# Side-chain preferences of a minibinder against an actinomycete anti-sigma factor

The target was an anti-sigma regulatory factor (a Ser/Thr protein kinase) from Actinomycetes, possibly represented here by a single domain.

Target sequence: MATVRDPVVVPGDVPSLELVTRYVLSVVDGLLTPPAVYRMRLAADEVATNIVTHGYAENDRTGVLEVDGGADGDRVWIRFRDSAPPFDPRDRCHAPDLAVPLARRPVGGLGLHLVFTMLDDFEYEREGDRNRNTLIMRRDPAR

The site had two parts. One was a largely helical face bearing P34, P35, Y38, R39, R41, L42 and E46, with T33 just before it. The other ran through L102, A103 and V107 to a helix carrying L110, G111, L114, T117 and M118. The binder was a 64-residue pair of helices.

Starting binder: VEEEFEELLRFFRRLIRRLRRSIREAEEEGDERLARYLKRFLRKVERIERENREIQAEWRRRQQ

Folding the sequences together gives this model.
């Protein structure tokens, strides 16, 4: 079953993150089990937050966040596109149980650990001047 | 489905415990910026855990 929803474009700022969450839920409700819906929502929230905060705000940039999603076979996916500088979330993941002294380390990274723990797969690609992040959950995996 | 709920709840509960421990450590070291970050993240995870429990409860009612 292949389903692709029309993309939504929102401002790349903190107030607009709520719109991203609502869009993500509208795509994945009915395509994933309820626990898997929460996993995707959590991951999508963290990815979108990182784009807005690290991609745009920290670089004094303004831009949009394009979101689309759908299903193809056993894959349900949410995809973000942004025009921030290149940023592969896989390079900045931090595990919460690290022995690293917490008082001295930079804030951030815990959310990305959560992302990669919650998803079945994750893809990053730089498309010209845009980052593309694809979040993937599989439905009906062997359990 | 029930096993998926339980796995996710266990994950969040472990994460909450670790965050609370990390917040205490940050406060003991006087790192107020890290403590605020961790507290904000903790509140988010606690909200998500509650929502997951509510959805599990509703799913269980449908199974009856």
């Amino acid at each position: 079953m292949a389903t692709v929803r029309d993309p939504v474009v929102v401002p790349g700022d903190v107030p607009s993150l709520e719109l991203v969450t609502r869009y993500v839920l509208s795509v994945v409700d009915g395509l994933l089990t309820p626990p898997a819906v929460y996993r995707m929502r959590l991951a999508a929230d963290e990815v979108a937050t990182n784009i807005v905060t690290h991609g745009y705000a920290e670089n004094d940039r303004t831009g949009v966040l394009e979101v689309d999603g759908g299903a193809d076979g056993d894959r349900v996916w949410i995809r973000f596109r942004d025009s921030a500088p290149p940023f592969d979330p896989r390079d900045r993941c931090h595990a919460p149980d690290l022995a690293v002294p917490l008082a001295r380390r930079p804030v951030g990274g815990l959310g990305l650990h959560l992302v990669f723990t919650m998803l079945d797969d994750f893809e990053y690609e730089r498309e010209g001047d845009r980052n593309r992040n694809t979040l993937i959950m599989r439905r009906d995996p062997a359990r | 489905v029930e096993e998926e709920f339980e796995e996710l709840l266990r994950f969040f509960r472990r994460l909450i415990r670790r965050l609370r421990r990390s917040i205490r450590e940050a406060e003991e070291e006087g790192d107020e910026r890290l403590a605020r970050y961790l507290k904000r993240f903790l509140r988010k995870v606690e909200r998500i855990e509650r929502e997951n429990r509510e959805i599990q409860a509703e799913w269980r009612r449908r199974q009856q």

All structures and changes in binding described here were computed, not measured. Each candidate was compared with its parent, the best design up to that point. Substitutions always refer to the binder, and target residues are identified as such.

## Charged positions beside target L98 and E46

The first candidate, R18A, removed a helix 1 arginine that only grazed target L98. It was predicted to be tolerated, and the parent was retained. Alanine made no lasting contact, and binder L34 slipped off target L102. The arginine had probably contributed little.

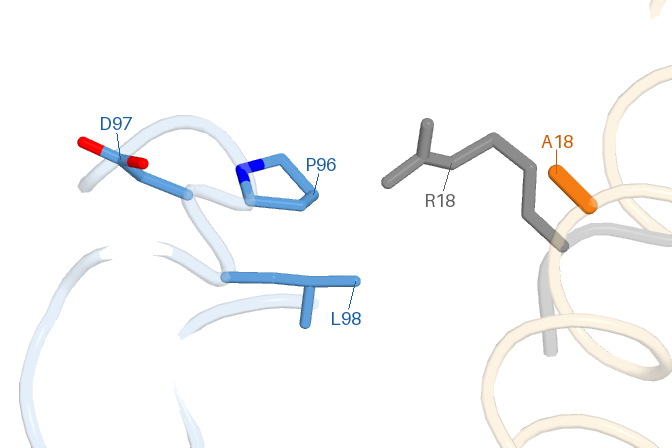
R18A beside target P96, D97 and L98, with the old side chain gray, the new one orange and target residues blue. In every panel, a dashed line is a polar contact in that particular model; the text goes by what most predictions agree on, which may be fewer bonds.

K44R replaced a helix 2 lysine that formed a salt bridge with target E46. Predicted binding was essentially unchanged, and the substitution was not adopted. Arginine kept the bridge, although binder L34 again left target L102. Either positive side chain seemed able to serve this glutamate.

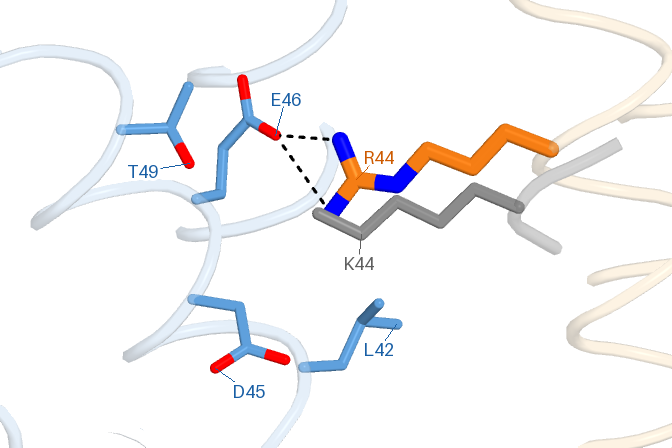
K44R with target L42, D45, E46 and T49.

## Helix 1 and the patch around target L114

F11K/L15V altered neighbouring turns of helix 1, where F11 lay against target L114, T117 and M118 and L15 brushed L114. By the model, this candidate was less likely to bind, and it was set aside. It could not be placed reliably on the target. Lysine is a poor chemical match for a mostly nonpolar patch, but either substitution could have contributed.

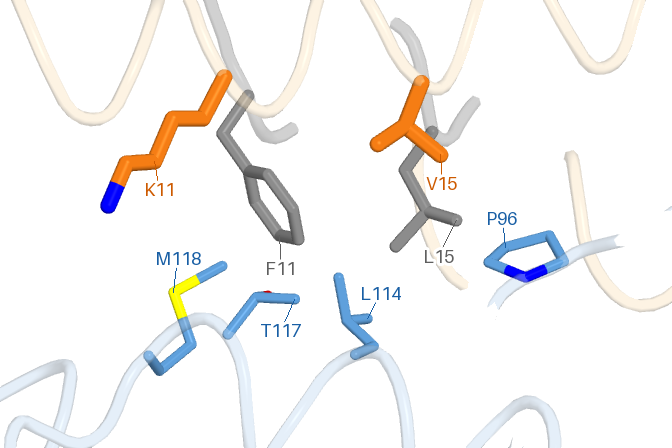
F11K/L15V with target P96, L114, T117 and M118.

F11K/R17A removed the same ring from that patch, together with an arginine that had no persistent target contact. Predicted binding was weaker, so the parent stood. The binding geometry was again uncertain. Loss of the phenylalanine was the likeliest shared cause, although it was not tested alone.

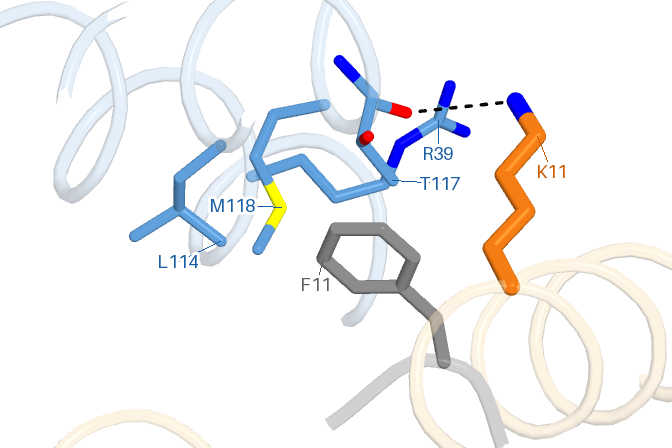
F11K with target R39, L114, T117 and M118.

## Around target L102 and A103

S22G/L34V shortened a side chain on each helix. S22 had rested on target L102, and L34 on target L102 and A103. The pair was predicted to be advantageous and became the parent. G22 only skimmed those two residues, V34 met target A103 and V107, and binder R18, L19 and L38 all gained contact with target L102. The smaller side chains may have let this leucine settle between the helices, though their separate contributions were unknown.

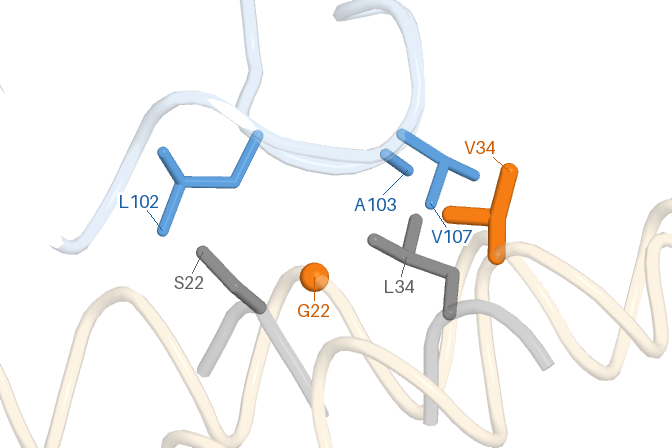
S22G/L34V with target L102, A103 and V107.

## The edges of the interface

E4M/V34A/N52D changed widely separated positions. E4 had hydrogen-bonded to target T33 and lain against T33 and P35, V34 had touched target A103 and V107, and N52 had grazed target Y38. The combination was predicted to be severely damaging and was discarded. No dependable bound arrangement emerged. Methionine cannot reproduce a carboxylate's hydrogen bonding and alanine offers less surface than valine, so both ends of the interface may have loosened.

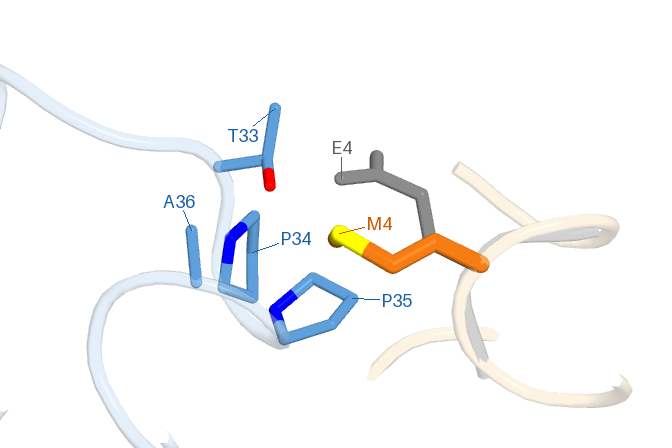
E4M, with the variant laid onto the earlier design's pose, beside target T33, P34, P35 and A36.

E4M/E25Y/R62V also replaced the glutamate bonded to target T33. E25 had lightly touched target P101 and A103, while R62 had no regular partner. This candidate was far less likely to bind, by the model, and was dropped. Its placement was also unresolved. The recurrence of E4M pointed to the T33 hydrogen bond, without clearing the accompanying substitutions.

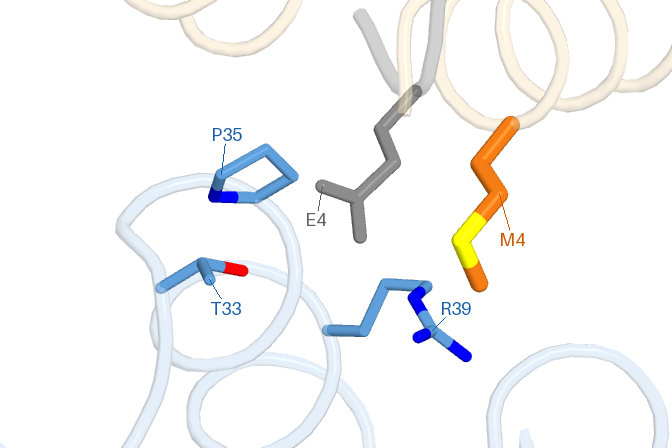
E4M with target T33, P35 and R39.

## Aromatic side chains facing target V107 to G111

Y37W enlarged a helix 2 tyrosine that lay along target V107, G108 and L110 and hydrogen-bonded to the L110 backbone. Predicted binding was much weaker, and tyrosine was kept. Tryptophan found no stable contact. Binder L19 and L38 also lost target L102, and V34 lost target A103. The larger ring probably could not fit the tyrosine's place, and so disturbed the neighbouring packing.

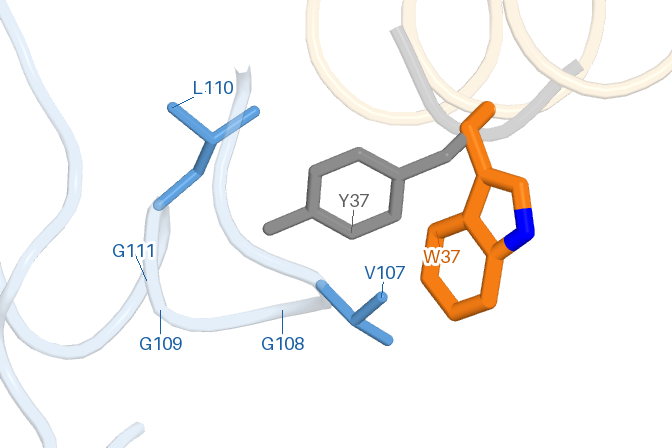
Y37W with target V107, G108, G109, L110 and G111.

In L19I/F41H, the original leucine had contacted target L102, and the phenylalanine had covered target L110 and G111. The pair was expected to hurt binding and was not retained. I19 still reached L102, but H41 touched only L110, and binder L38 came away from L102. Glycine leaves backbone exposed for a broad ring to cover, and the smaller, more polar histidine may have done this less well. An effect of the branched isoleucine could not be excluded.

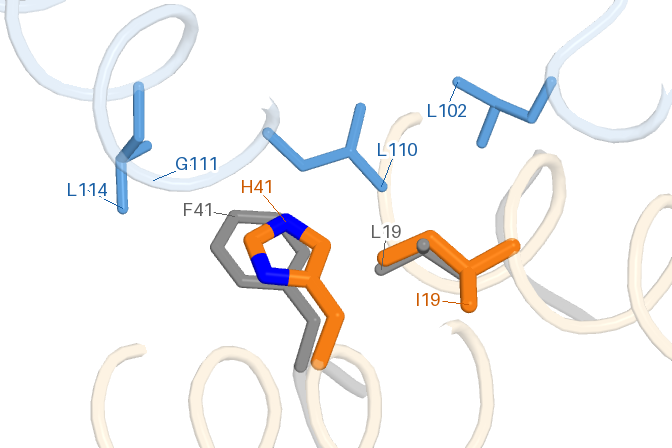
L19I/F41H with target L102, L110, G111 and L114.

Y37M put a flexible chain in place of the tyrosine that spanned target V107, G108 and L110. It was predicted to be damaging, leaving the parent unchanged. Methionine reached only V107 and made no backbone hydrogen bond. Binder N52 gained target Y38, but V34 and L38 lost target A103 and L102, respectively. Together with Y37W, this suggested a need for tyrosine's particular shape and hydroxyl group, beyond simple hydrophobicity.

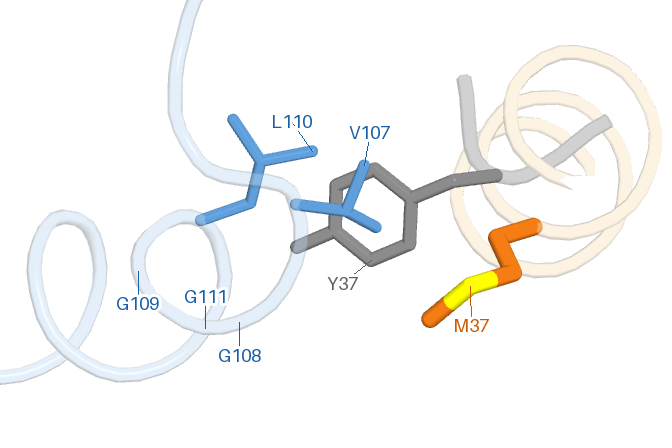
Y37M with target V107, G108, G109, L110 and G111.

F5M/F41L removed rings from both helices: F5 had sat on target P34 and P35, and F41 on target L110 and G111. The pair was expected to hurt greatly and was rejected. The model gave no trustworthy position for the binder. Both replacements were hydrophobic, so the loss of flat aromatic surface at one or both positions was a plausible explanation.

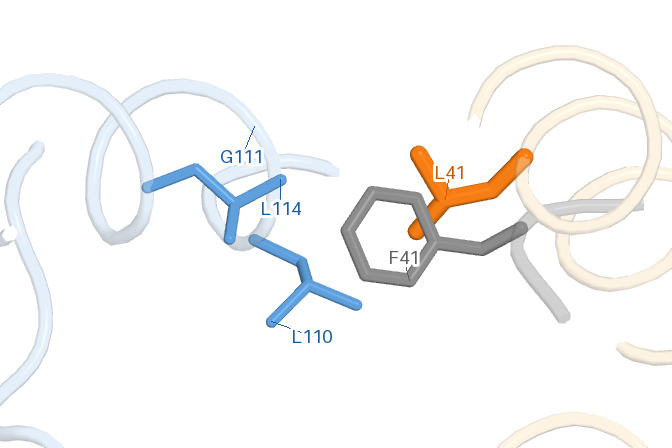
F41L with target L110, G111 and L114.

## The face bearing target P35 and Y38

E51T shortened a helix 2 glutamate that lay against target Y38, hydrogen-bonded to it and formed a salt bridge with target R41. Predicted binding was stronger, and this candidate became the parent. Threonine kept the packing on Y38 without either polar interaction, and binder N52 also settled against that ring. Closer packing may have offset the lost bonds, but the contacts did not fully explain the gain.

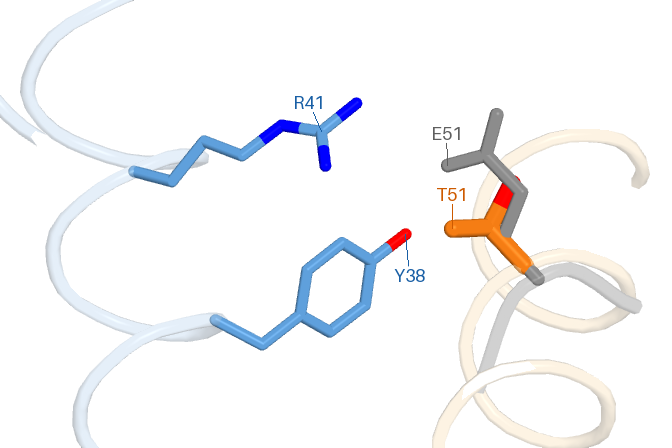
E51T with target Y38 and R41.

F5L changed only the phenylalanine lying on target P34 and P35. The candidate was much less likely to bind, by the model, and went no further. Its bound position could not be established. Proline rings stack well against aromatic faces, which neither leucine nor methionine provides. This suggested that the change at position 5 could have accounted for much of the earlier F5M/F41L result.

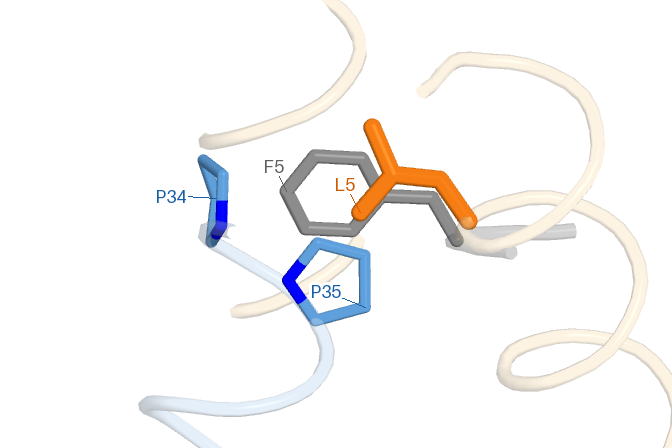
F5L with target P34 and P35.

## Positions in and behind the central interface

L15V, this time alone, replaced a leucine with no sustained target contact in the current parent. It was predicted to be damaging, and leucine stayed. Valine made no contact either, so the interface offered no explanation. Its lower helix propensity or poorer packing within the binder may have been responsible. The earlier F11K/L15V result therefore could not be assigned to lysine alone.

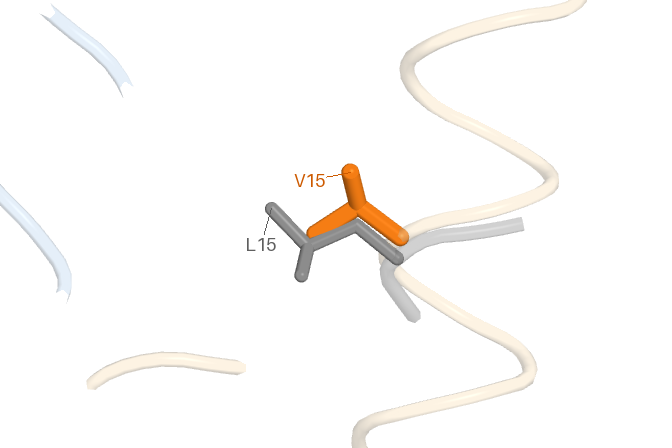
L15V, with no target residue close enough to be drawn.

F11K/T51E replaced the ring on target L114, T117 and M118 and restored glutamate where threonine had touched target Y38. Predicted binding was far weaker, and the parent was retained. K11 kept only T117 and lay near the like charge of target R39, while E51 hydrogen-bonded to Y38. Binder F5 lost target P34, L38 lost target L102, and I48 lost a backbone hydrogen bond with target Y38. Lost nonpolar cover and charge repulsion could explain the result, although undoing E51T may have added to it.

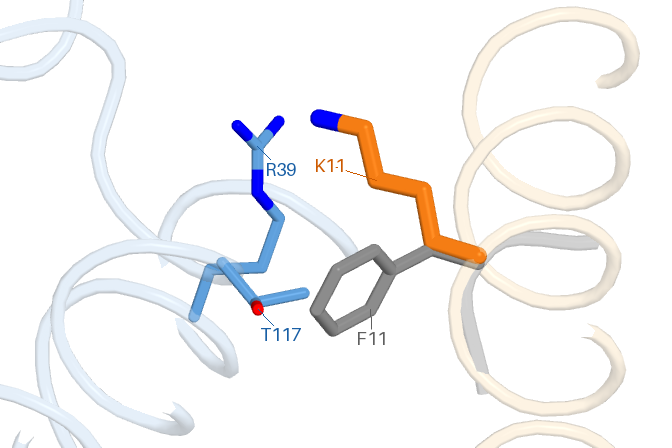
F11K, with the old binder laid onto the new pose, beside target R39 and T117.

In D31N/I48M/T51E, the loop residue D31 had lacked a steady target partner. I48 had touched target Y38 and L42 and shared a backbone hydrogen bond with Y38, against which T51 also lay. The combination was expected to help and became the parent.

M48 kept the hydrogen bond and L42 contact while extending to target L114. E51 regained its interactions with target Y38 and R41, N31 brushed target A103, and binder A26 came to rest on A103. Binder F12 lost target M118, and N52 lost target Y38. Methionine's reach may have linked the two target helices, but no substitution could be credited separately. The value of glutamate at position 51 appeared to depend on its surroundings.

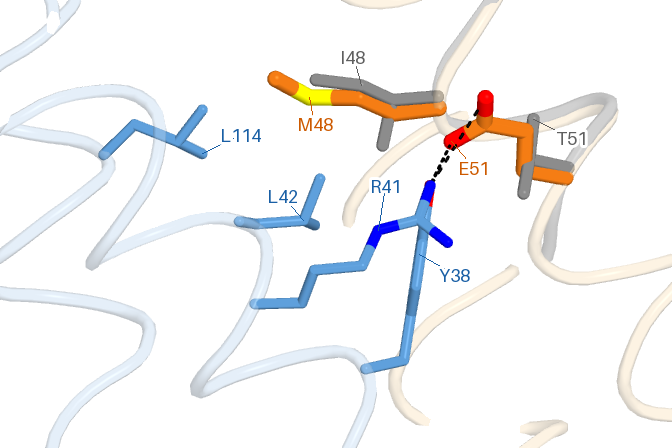
I48M and T51E with target Y38, R41, L42 and L114.

R47K exchanged a helix 2 arginine that made only glancing contact with target Y38. It was predicted to be tolerated, with no clear gain, and was not carried forward. Lysine lay near the positive charge of target R41, apparently at little cost, perhaps because the position was peripheral.

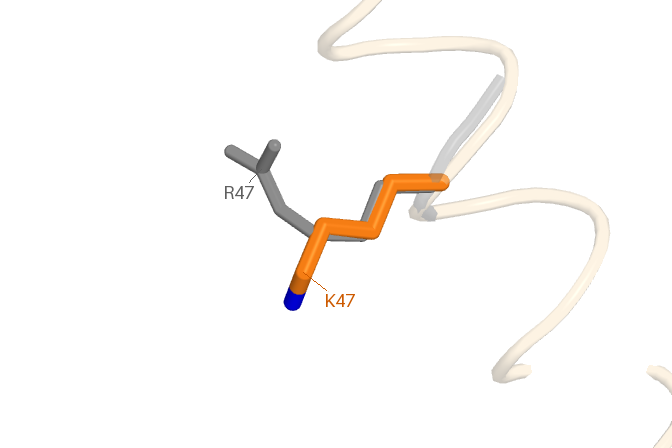
R47K, with no target residue close enough to be drawn.

F12M replaced a helix 1 ring seated against target Y38 and L42. Predicted binding was much weaker, and phenylalanine remained. Methionine merely grazed Y38 and lost L42, suggesting that a narrow, flexible chain could not fill the space occupied by the ring.

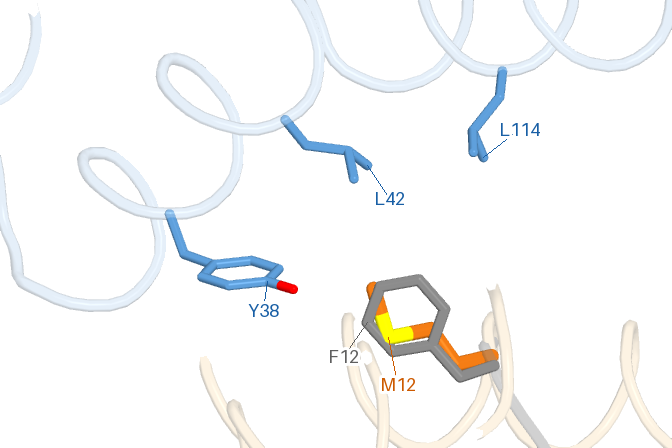
F12M with target Y38, L42 and L114.

## What the target favored

The best design was the parent established by D31N/I48M/T51E. With position 51 back at glutamate, it differed from the start by S22G/D31N/L34V/I48M. Its modelled interface was confident, and its predicted binding was much stronger than that of the starting binder.

Final binder: VEEEFEELLRFFRRLIRRLRRGIREAEEEGNERVARYLKRFLRKVERMERENREIQAEWRRRQQ

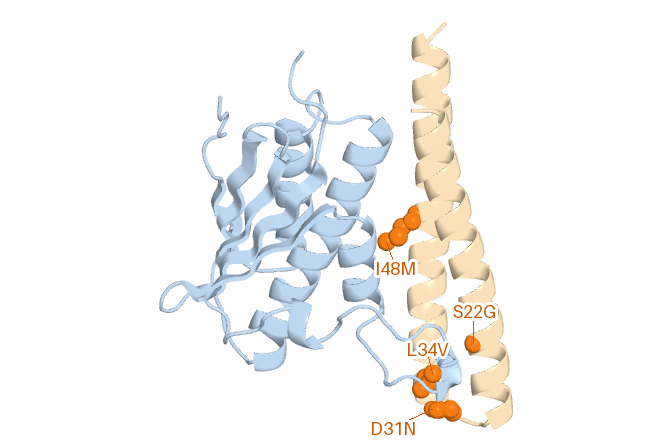
The whole final complex, with the target pale blue, the binder pale orange and side chains that differ from the start shown as orange spheres.

The predictions favored an interface built on aromatic side chains. Single substitutions supported F5 on target P34 and P35, F12 against target Y38 and L42, and Y37 along target V107 to L110 with its hydrogen bond to the target backbone. Combined substitutions gave less direct support for F11 on target L114, T117 and M118, F41 over target L110 and G111, and E4 at target T33.

Around these anchors, the model favored smaller residues at binder positions 22 and 34 together, near target L102 and A103, and leucine at position 15. Position 44 accepted either lysine or arginine opposite target E46. Position 51 preferred threonine in one background, but glutamate served in the best design, alongside N31 and a methionine at 48 spanning target L42 and L114. The changes to avoid, by these predictions, were aliphatic replacements for the rings, tryptophan at position 37, and a positive charge at position 11, close to target R39.